Engineer: The target is the viral A-type inclusion protein from Mucilaginibacter, or possibly one domain of it: MKKILLAVITTSVLLGCNDAKKQQLQQEKHLLEDVIAVHDKVMANDEHLMKNKMVLDSMVKNIPTPAIKDSATVYLKLVDSADDAMGDWMHKFDAENKNKSHEEIMNYLGDQKKKIIVIEAQIDIAVKESNKYLSQFKK

The starting design is a 69-residue minibinder: SDEDEELIEELQEVADENPDEDDEGPVRAVVEELQDRFPDEAFDALKSLSDLNKHRAQRLWFRYKVEKA

Structure prediction before any mutation:
């Protein structure tokens, strides 16, 4: 009876440890999915940003009016800065999280989610401001 | 090496010559080959693509990196 009770207690502890680890992995996965969801949303708006860049590049190269070259260059720099921020974030993002504890992974992913949201806002501003600027030249 | 640089340039040309907005298959294949063969150079190679091709390649590269993780 004591040996059977000890075996039951030991088995329950091992099952509890496996359940806790499974919950930690699911928390990490869900937070990673949240980060990727923001990234995918941002990349949809980044396509619009790149289309505006193509128009601004053409204006800088082809319009001889110095005032227009100068203003188009300002918005081109705004657009490039926003796109560079997104590219730099993607390049540095660690999706594997090797050699990190659960707490380190959750802190890292939480911090990365905050960073990508700031980049989202930067891209939104660049798209809106470049759209407003370009609208004065539309037919 | 010079052979590696030449292959990277060939892959960049294939990715930059894809005009079909609705068929990402050729760009995806280039992105995956660059990352598998040249993991340290792949992102920089894709960063030099023309505007919309760069955007597409970077999006596909990021998804591939996450899927492998």
């Amino acid at each position: 009876m004591k040996k059977i009770l000890l075996a039951v207690i030991t088995t329950s502890v091992l099952l509890g440890c496996n359940d806790a680890k499974k919950q930690q992995l699911q928390q990490e996965k869900h937070l990673l999915e949240d980060v990727i969801a923001v990234h995918d949303k941002v990349m949809a708006n980044d396509e619009h940003l790149m289309k505006n860049k193509m128009v601004l590049d053409s204006m800088v190269k082809n319009i001889p009016t110095p005032a227009i070259k100068d203003s188009a260059t300002v918005y081109l720099k705004l657009v490039d800065s926003a796109d560079d921020a997104m590219g730099d974030w993607m390049h540095k993002f660690d999706a594997e999280n090797k050699n990190k504890s659960h707490e380190e992974i959750m802190n890292y992913l939480g911090d990365q989610k905050k960073k990508i949201i700031v980049i989202e806002a930067q891209i939104d501003i660049a798209v809106k401001e470049s759209n407003k600027y370009l609208s004065q030249f539309k037919k | 090496s010079d052979e590696d640089e030449e292959l990277i340039e060939e892959l960049q040309e294939v990715a930059d010559e894809n005009p079909d907005e609705d068929d990402e298959g050729p760009v995806r294949a280039v992105v995956e080959e660059l990352q598998d063969r040249f993991p340290d150079e792949a992102f920089d190679a894709l960063k030099s693509l023309s505007d919309l091709n760069k955007h597409r390649a970077q999006r596909l590269w990021f998804r591939y990196k996450v899927e492998k993780a």

Where do they meet?

Analyst: Mostly along the binder's helix 4, which lies on a largely helical surface. There the target's Met43, Met54, Trp89, Met90 and Phe93 offer nonpolar contact, among charged residues such as Asp46, Glu47 and Lys53. All structures and outcomes here are computed predictions, unconfirmed by experiment.

Engineer: What does changing binder His55 to Asn, in helix 4, do?

Analyst: It scores above the start and becomes the working design. Asn keeps the hydrogen bonds to target Asp46 and the Met43 backbone and still rests against Glu47, but gives up packing on Met43 and Asp46. Binder Asp51 now reaches target Met50, and binder Arg63 pairs with target Asp40. The smaller polar side chain may let the helix settle better.

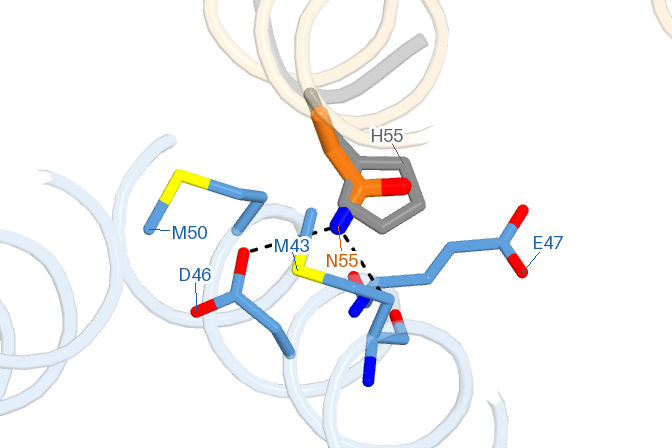
His55 to Asn, with the old side chain gray, the new one orange, and target Met43, Asp46, Glu47 and Met50 blue. These views use one predicted model apiece and draw its polar contacts as dashes; the text counts only contacts that most of the models share.

Engineer: And Asp51 to Met, a turn earlier?

Analyst: Predicted binding is weaker, so Asp stays. Met still touches target Lys53 and Met54, but loses Met50 and the salt bridge to Lys53. Removing a negative charge near target Asp57 apparently does not compensate in this variant.

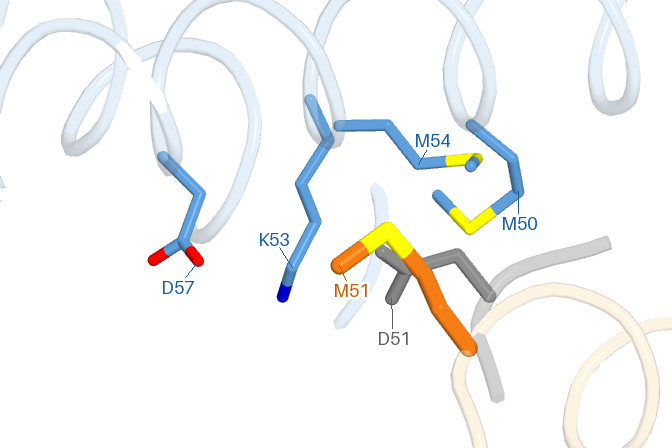
Asp51 to Met, with target Met50, Lys53, Met54 and Asp57.

Engineer: What about Asp51 to Ile?

Analyst: It also scores below the working design. Ile covers target Met50, Lys53 and Met54 without the salt bridge. Binder Leu52 loses target Lys51, and binder Asn55 loses its bond to the Met43 backbone, so the branched side chain may disturb its neighbours.

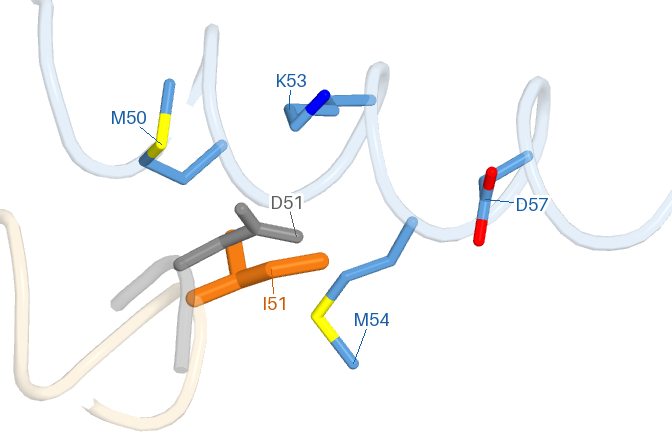
Asp51 to Ile, beside target Met50, Lys53, Met54 and Asp57.

Engineer: Suppose Leu52 to Lys comes with Phe62 to Thr, both in helix 4.

Analyst: That is a large predicted loss. Leu52 lies against target Lys51 and Met54, whereas Lys finds no lasting partner. Phe62 nestles among target His39, Trp89, Met90 and Phe93, of which Thr reaches only His39. Lost nonpolar packing probably outweighs binder Lys65's new hydrogen bonds to the target backbone, though the two substitutions' effects cannot be separated.

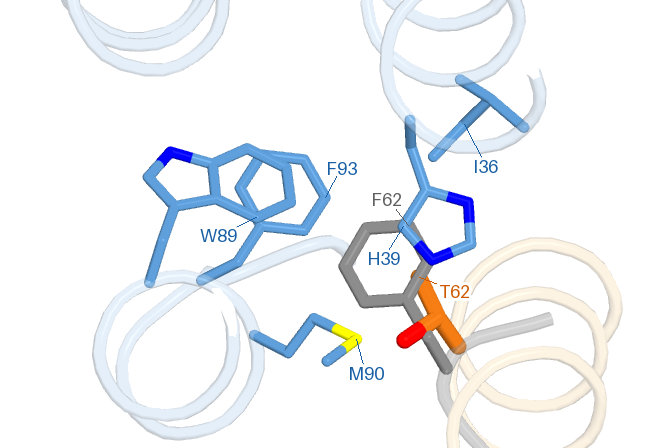
Phe62 to Thr, with target Ile36, His39, Trp89, Met90 and Phe93.

Engineer: And Phe62 to Gly alone?

Analyst: It scores far below the working design. The binder cannot be placed reliably, so there are no new contacts to read. Gly removes the entire ring and tends to destabilize helices, and either could matter.

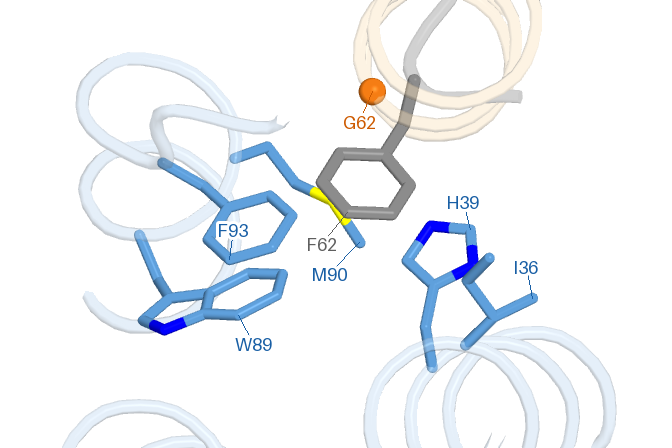
Phe62 to Gly, with target Ile36, His39, Trp89, Met90 and Phe93.

Engineer: How does Lys65 to Glu fare, further along helix 4?

Analyst: Predicted binding is much weaker. Both side chains only graze target Ala95, and binder Phe43 even gains target Met90, so the contacts do not explain the cost of this charge reversal.

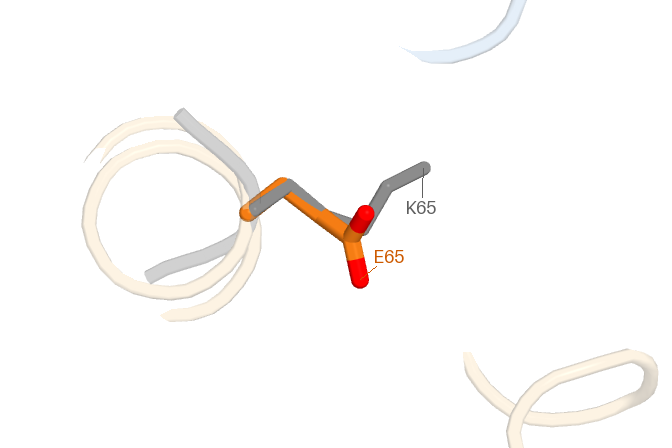
Lys65 to Glu, with no target residue near enough to draw.

Engineer: What about Arg59 to Ile, in the same helix?

Analyst: A predicted loss. Arg lies against target His39 and Met43, while Ile keeps only Met43, and binder Val66 loses target Ile36. The position may need a longer reach.

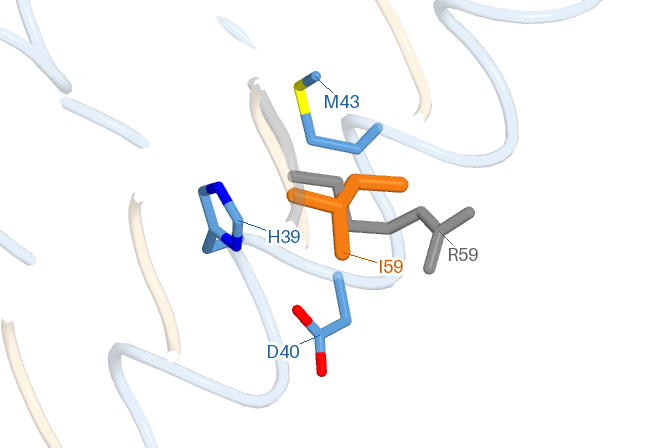
Arg59 to Ile, near target His39, Asp40 and Met43.

Engineer: And Leu52 to Tyr?

Analyst: It scores about level, so Leu stays. Tyr trades target Lys51 and Met54 for packing and a hydrogen bond with Glu47, and binder Asp51 also loses Met54. The gains and losses may cancel.

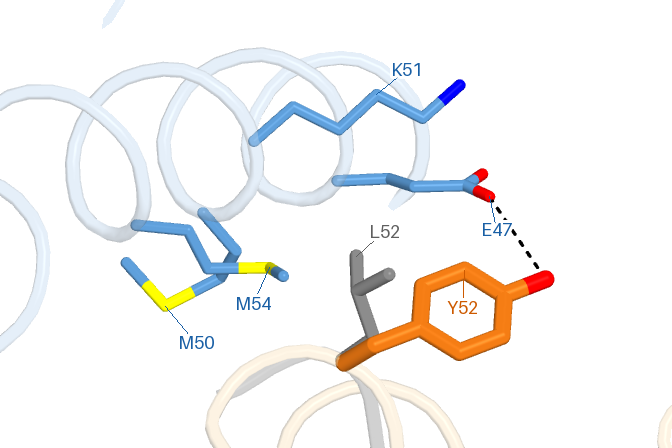
Leu52 to Tyr, with target Glu47, Met50, Lys51 and Met54.

Engineer: What if Asp51 to Tyr accompanies Leu52 to Met?

Analyst: Predicted binding is essentially unchanged, and neither is kept. Tyr loses the Lys53 salt bridge and the Met50 contact but hydrogen-bonds to target Asp57. Met52 keeps Leu's partners and adds target Met50. These new contacts plausibly stand in for the old.

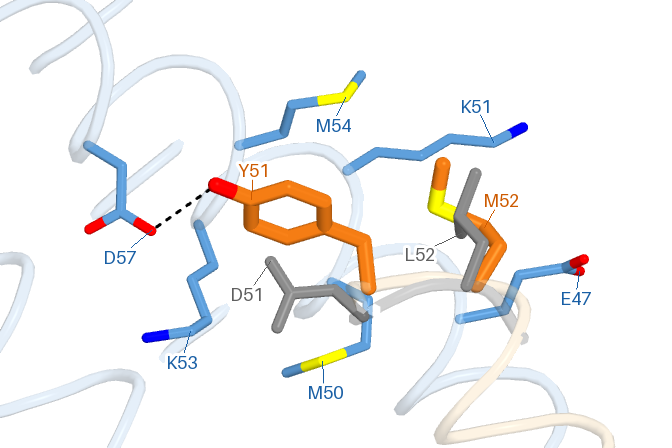
Asp51 to Tyr and Leu52 to Met, with target Glu47, Met50, Lys51, Lys53, Met54 and Asp57.

Engineer: How about Gln58 to Met, midway along helix 4?

Analyst: No real predicted change, so Gln remains. Either side chain rests on target Met90, while binder Asp51 loses target Met54 and binder Trp61 loses target His91. A greasier residue brings no evident advantage.

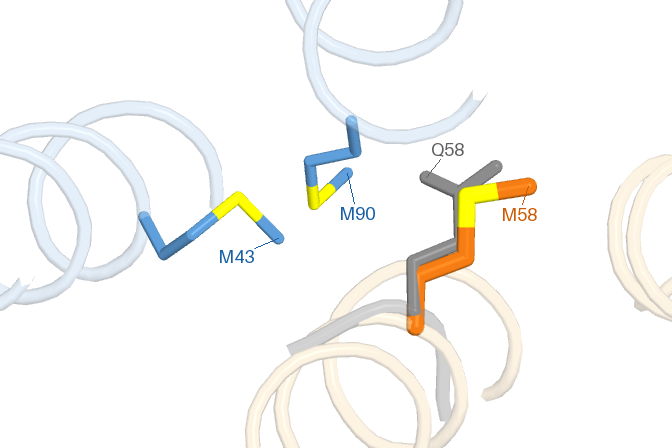
Gln58 to Met, beside target Met43 and Met90.

Engineer: And Phe62 to Tyr?

Analyst: The predicted loss is large. Tyr meets the same target residues, His39, Trp89, Met90 and Phe93, so the contacts do not account for it. One inference is that the added hydroxyl is crowded, or buried without a partner.

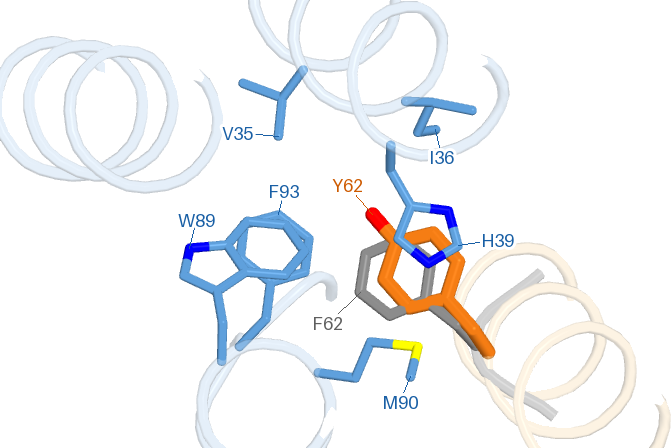
Phe62 to Tyr, among target Val35, Ile36, His39, Trp89, Met90 and Phe93.

Engineer: What does Glu13 to Arg do, in helix 1?

Analyst: It scores above the working design and is carried forward with Asn55. Neither residue holds any contact with the target. Elsewhere, binder Phe43 gains target Met90, binder Trp61 loses target His91, and binder Glu21 approaches target Glu47. None of that clearly explains the gain, though reducing the binder's negative charge might help indirectly.

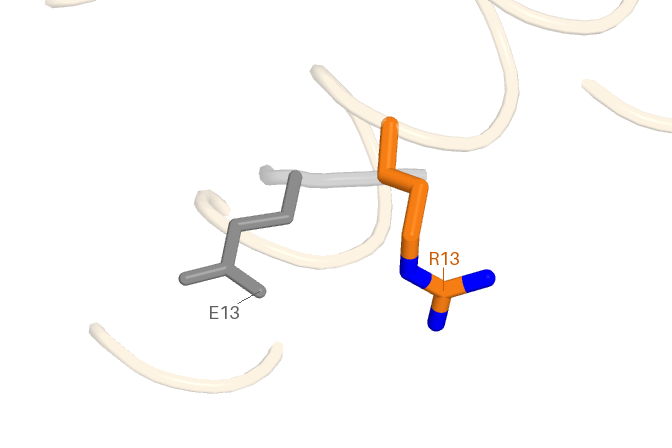
Glu13 to Arg, with no target residue within drawing range.

Engineer: And Glu5 to Asp, also in helix 1?

Analyst: It scores about the same and is not adopted. The charge is preserved, and neither side chain engages the target.

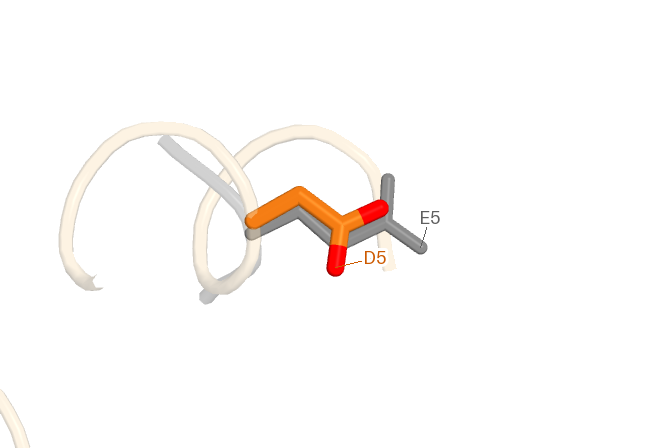
Glu5 to Asp, with no target residue close enough to show.

Engineer: What about Lys65 to Gly together with Val66 to Glu?

Analyst: Predicted binding is far weaker. In the working design, Lys65 now hydrogen-bonds to the backbone of target Phe93, and Gly loses that bond. Glu66 still meets target Ile36, putting a charge against a nonpolar side chain, and binder Trp61 loses target Met90. Either substitution could be responsible.

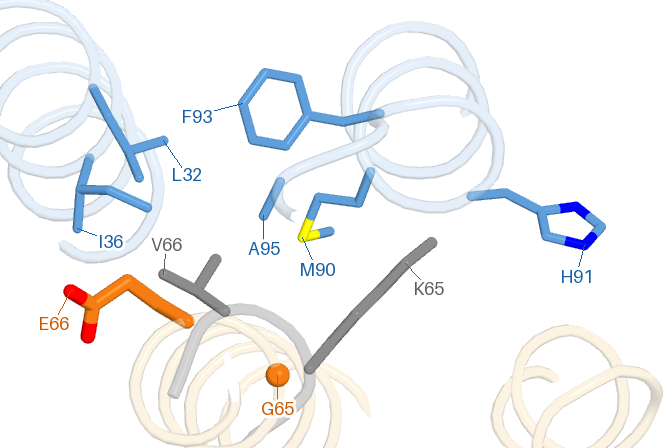
Lys65 to Gly and Val66 to Glu, with target Leu32, Ile36, Met90, His91, Phe93 and Ala95.

Engineer: How does Glu21 to Pro fare, in a binder loop?

Analyst: It comes out level, so Glu stays. Pro removes the negative charge near target Glu47 and makes no contact itself, which suggests that this repulsion costs little.

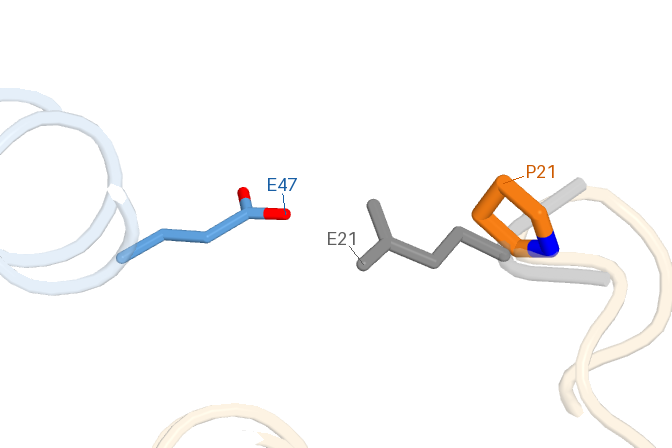
Glu21 to Pro, with target Glu47.

Engineer: And Phe62 to Tyr, now with Arg13 present?

Analyst: Again it scores far below the working design. The ring's target neighbours are unchanged here too, consistent with a pocket that tolerates the hydroxyl poorly.

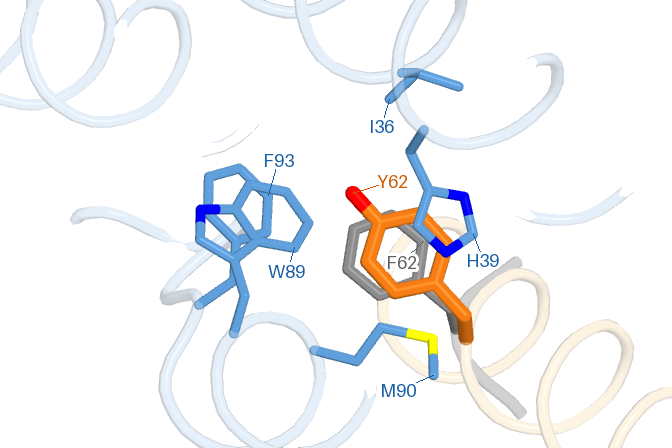
Phe62 to Tyr, with target Ile36, His39, Trp89, Met90 and Phe93.

Engineer: What about Asp44 to Thr, in helix 3, with Asp51 to Pro?

Analyst: That is a predicted gain, and both join the working design. Thr44, like Asp, only brushes target His91. Pro51 keeps target Met50 and Lys53 and regains Met54, shedding both the salt bridge and the repulsion from Asp57. Binder Lys65 adds a bond to the target's Met90 backbone, Trp61 shifts from target Met90 to His91, and Val66 loosens from target Ile36. Proline often suits the start of a helix and may offer a rigidity that Met and Ile lack, but neither substitution can be credited alone.

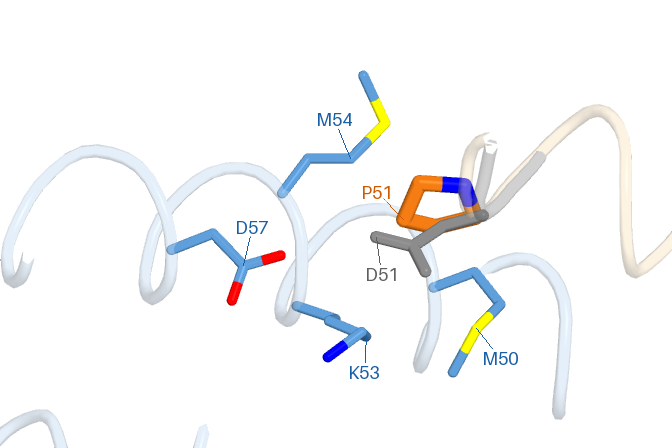
Asp51 to Pro, with target Met50, Lys53, Met54 and Asp57.

Engineer: What does Glu21 to Pro do on this background?

Analyst: Predicted binding again holds steady, and Glu is retained. Removing the like charge beside target Glu47 still brings no net benefit.

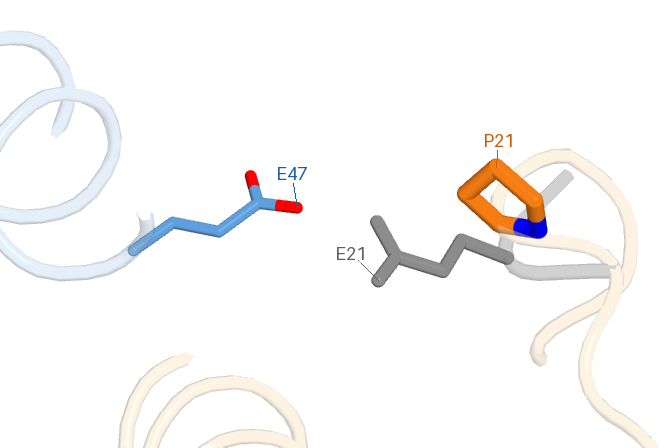
Glu21 to Pro, shown with target Glu47.

Engineer: And Val66 to Ile, in helix 4?

Analyst: It scores about even, so Val stays. Val only skims target Ile36 and Ala95, while Ile sits against Ile36 and Phe93. The extra packing yields no predicted gain.

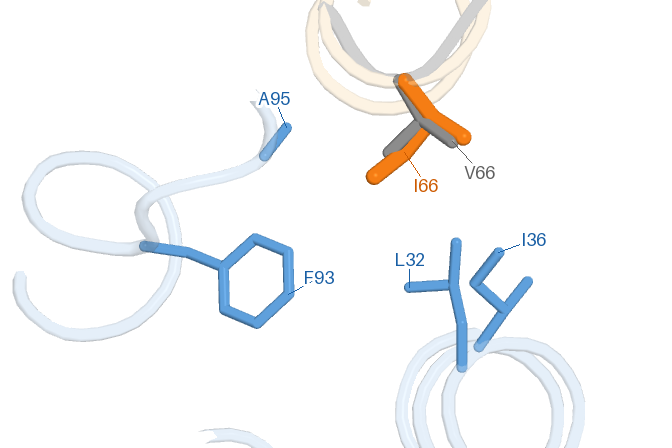
Val66 to Ile, near target Leu32, Ile36, Phe93 and Ala95.

Engineer: Which design is best overall?

Analyst: The one carrying Glu13 to Arg, Asp44 to Thr, Asp51 to Pro and His55 to Asn. It scores far above the start, with a confidently predicted interface: SDEDEELIEELQRVADENPDEDDEGPVRAVVEELQDRFPDEAFTALKSLSPLNKNRAQRLWFRYKVEKA

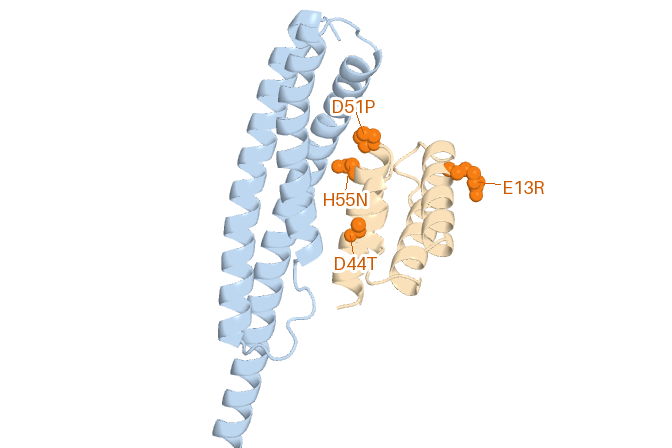
The final complex, with the target pale blue, the binder pale orange, and side chains that differ from the start as orange spheres.

Engineer: So what does this target want from a binder?

Analyst: The predictions favor a helix that places Phe62 among target His39, Trp89, Met90 and Phe93. They also favor a small polar Asn55 bonding to target Asp46 and the Met43 backbone. Long, positive side chains suit positions 59 and 65: in the final model, Arg59 lies on target Met43 and pairs with Glu47, while Lys65 bonds to the backbone of target Met90, His91 and Phe93.

Binder Pro51 and Leu52 cover the patch around target Met50 and Met54, although Pro is supported only together with Thr44. Away from the interface, Arg is favored over Glu at 13. Positions 52, 58 and 66 accept Tyr, Met and Ile respectively, without benefit. The predictions argue against shrinking Phe62 or adding a hydroxyl to it, reversing the charge at 65, and placing Ile at 59 or Met or Ile at 51.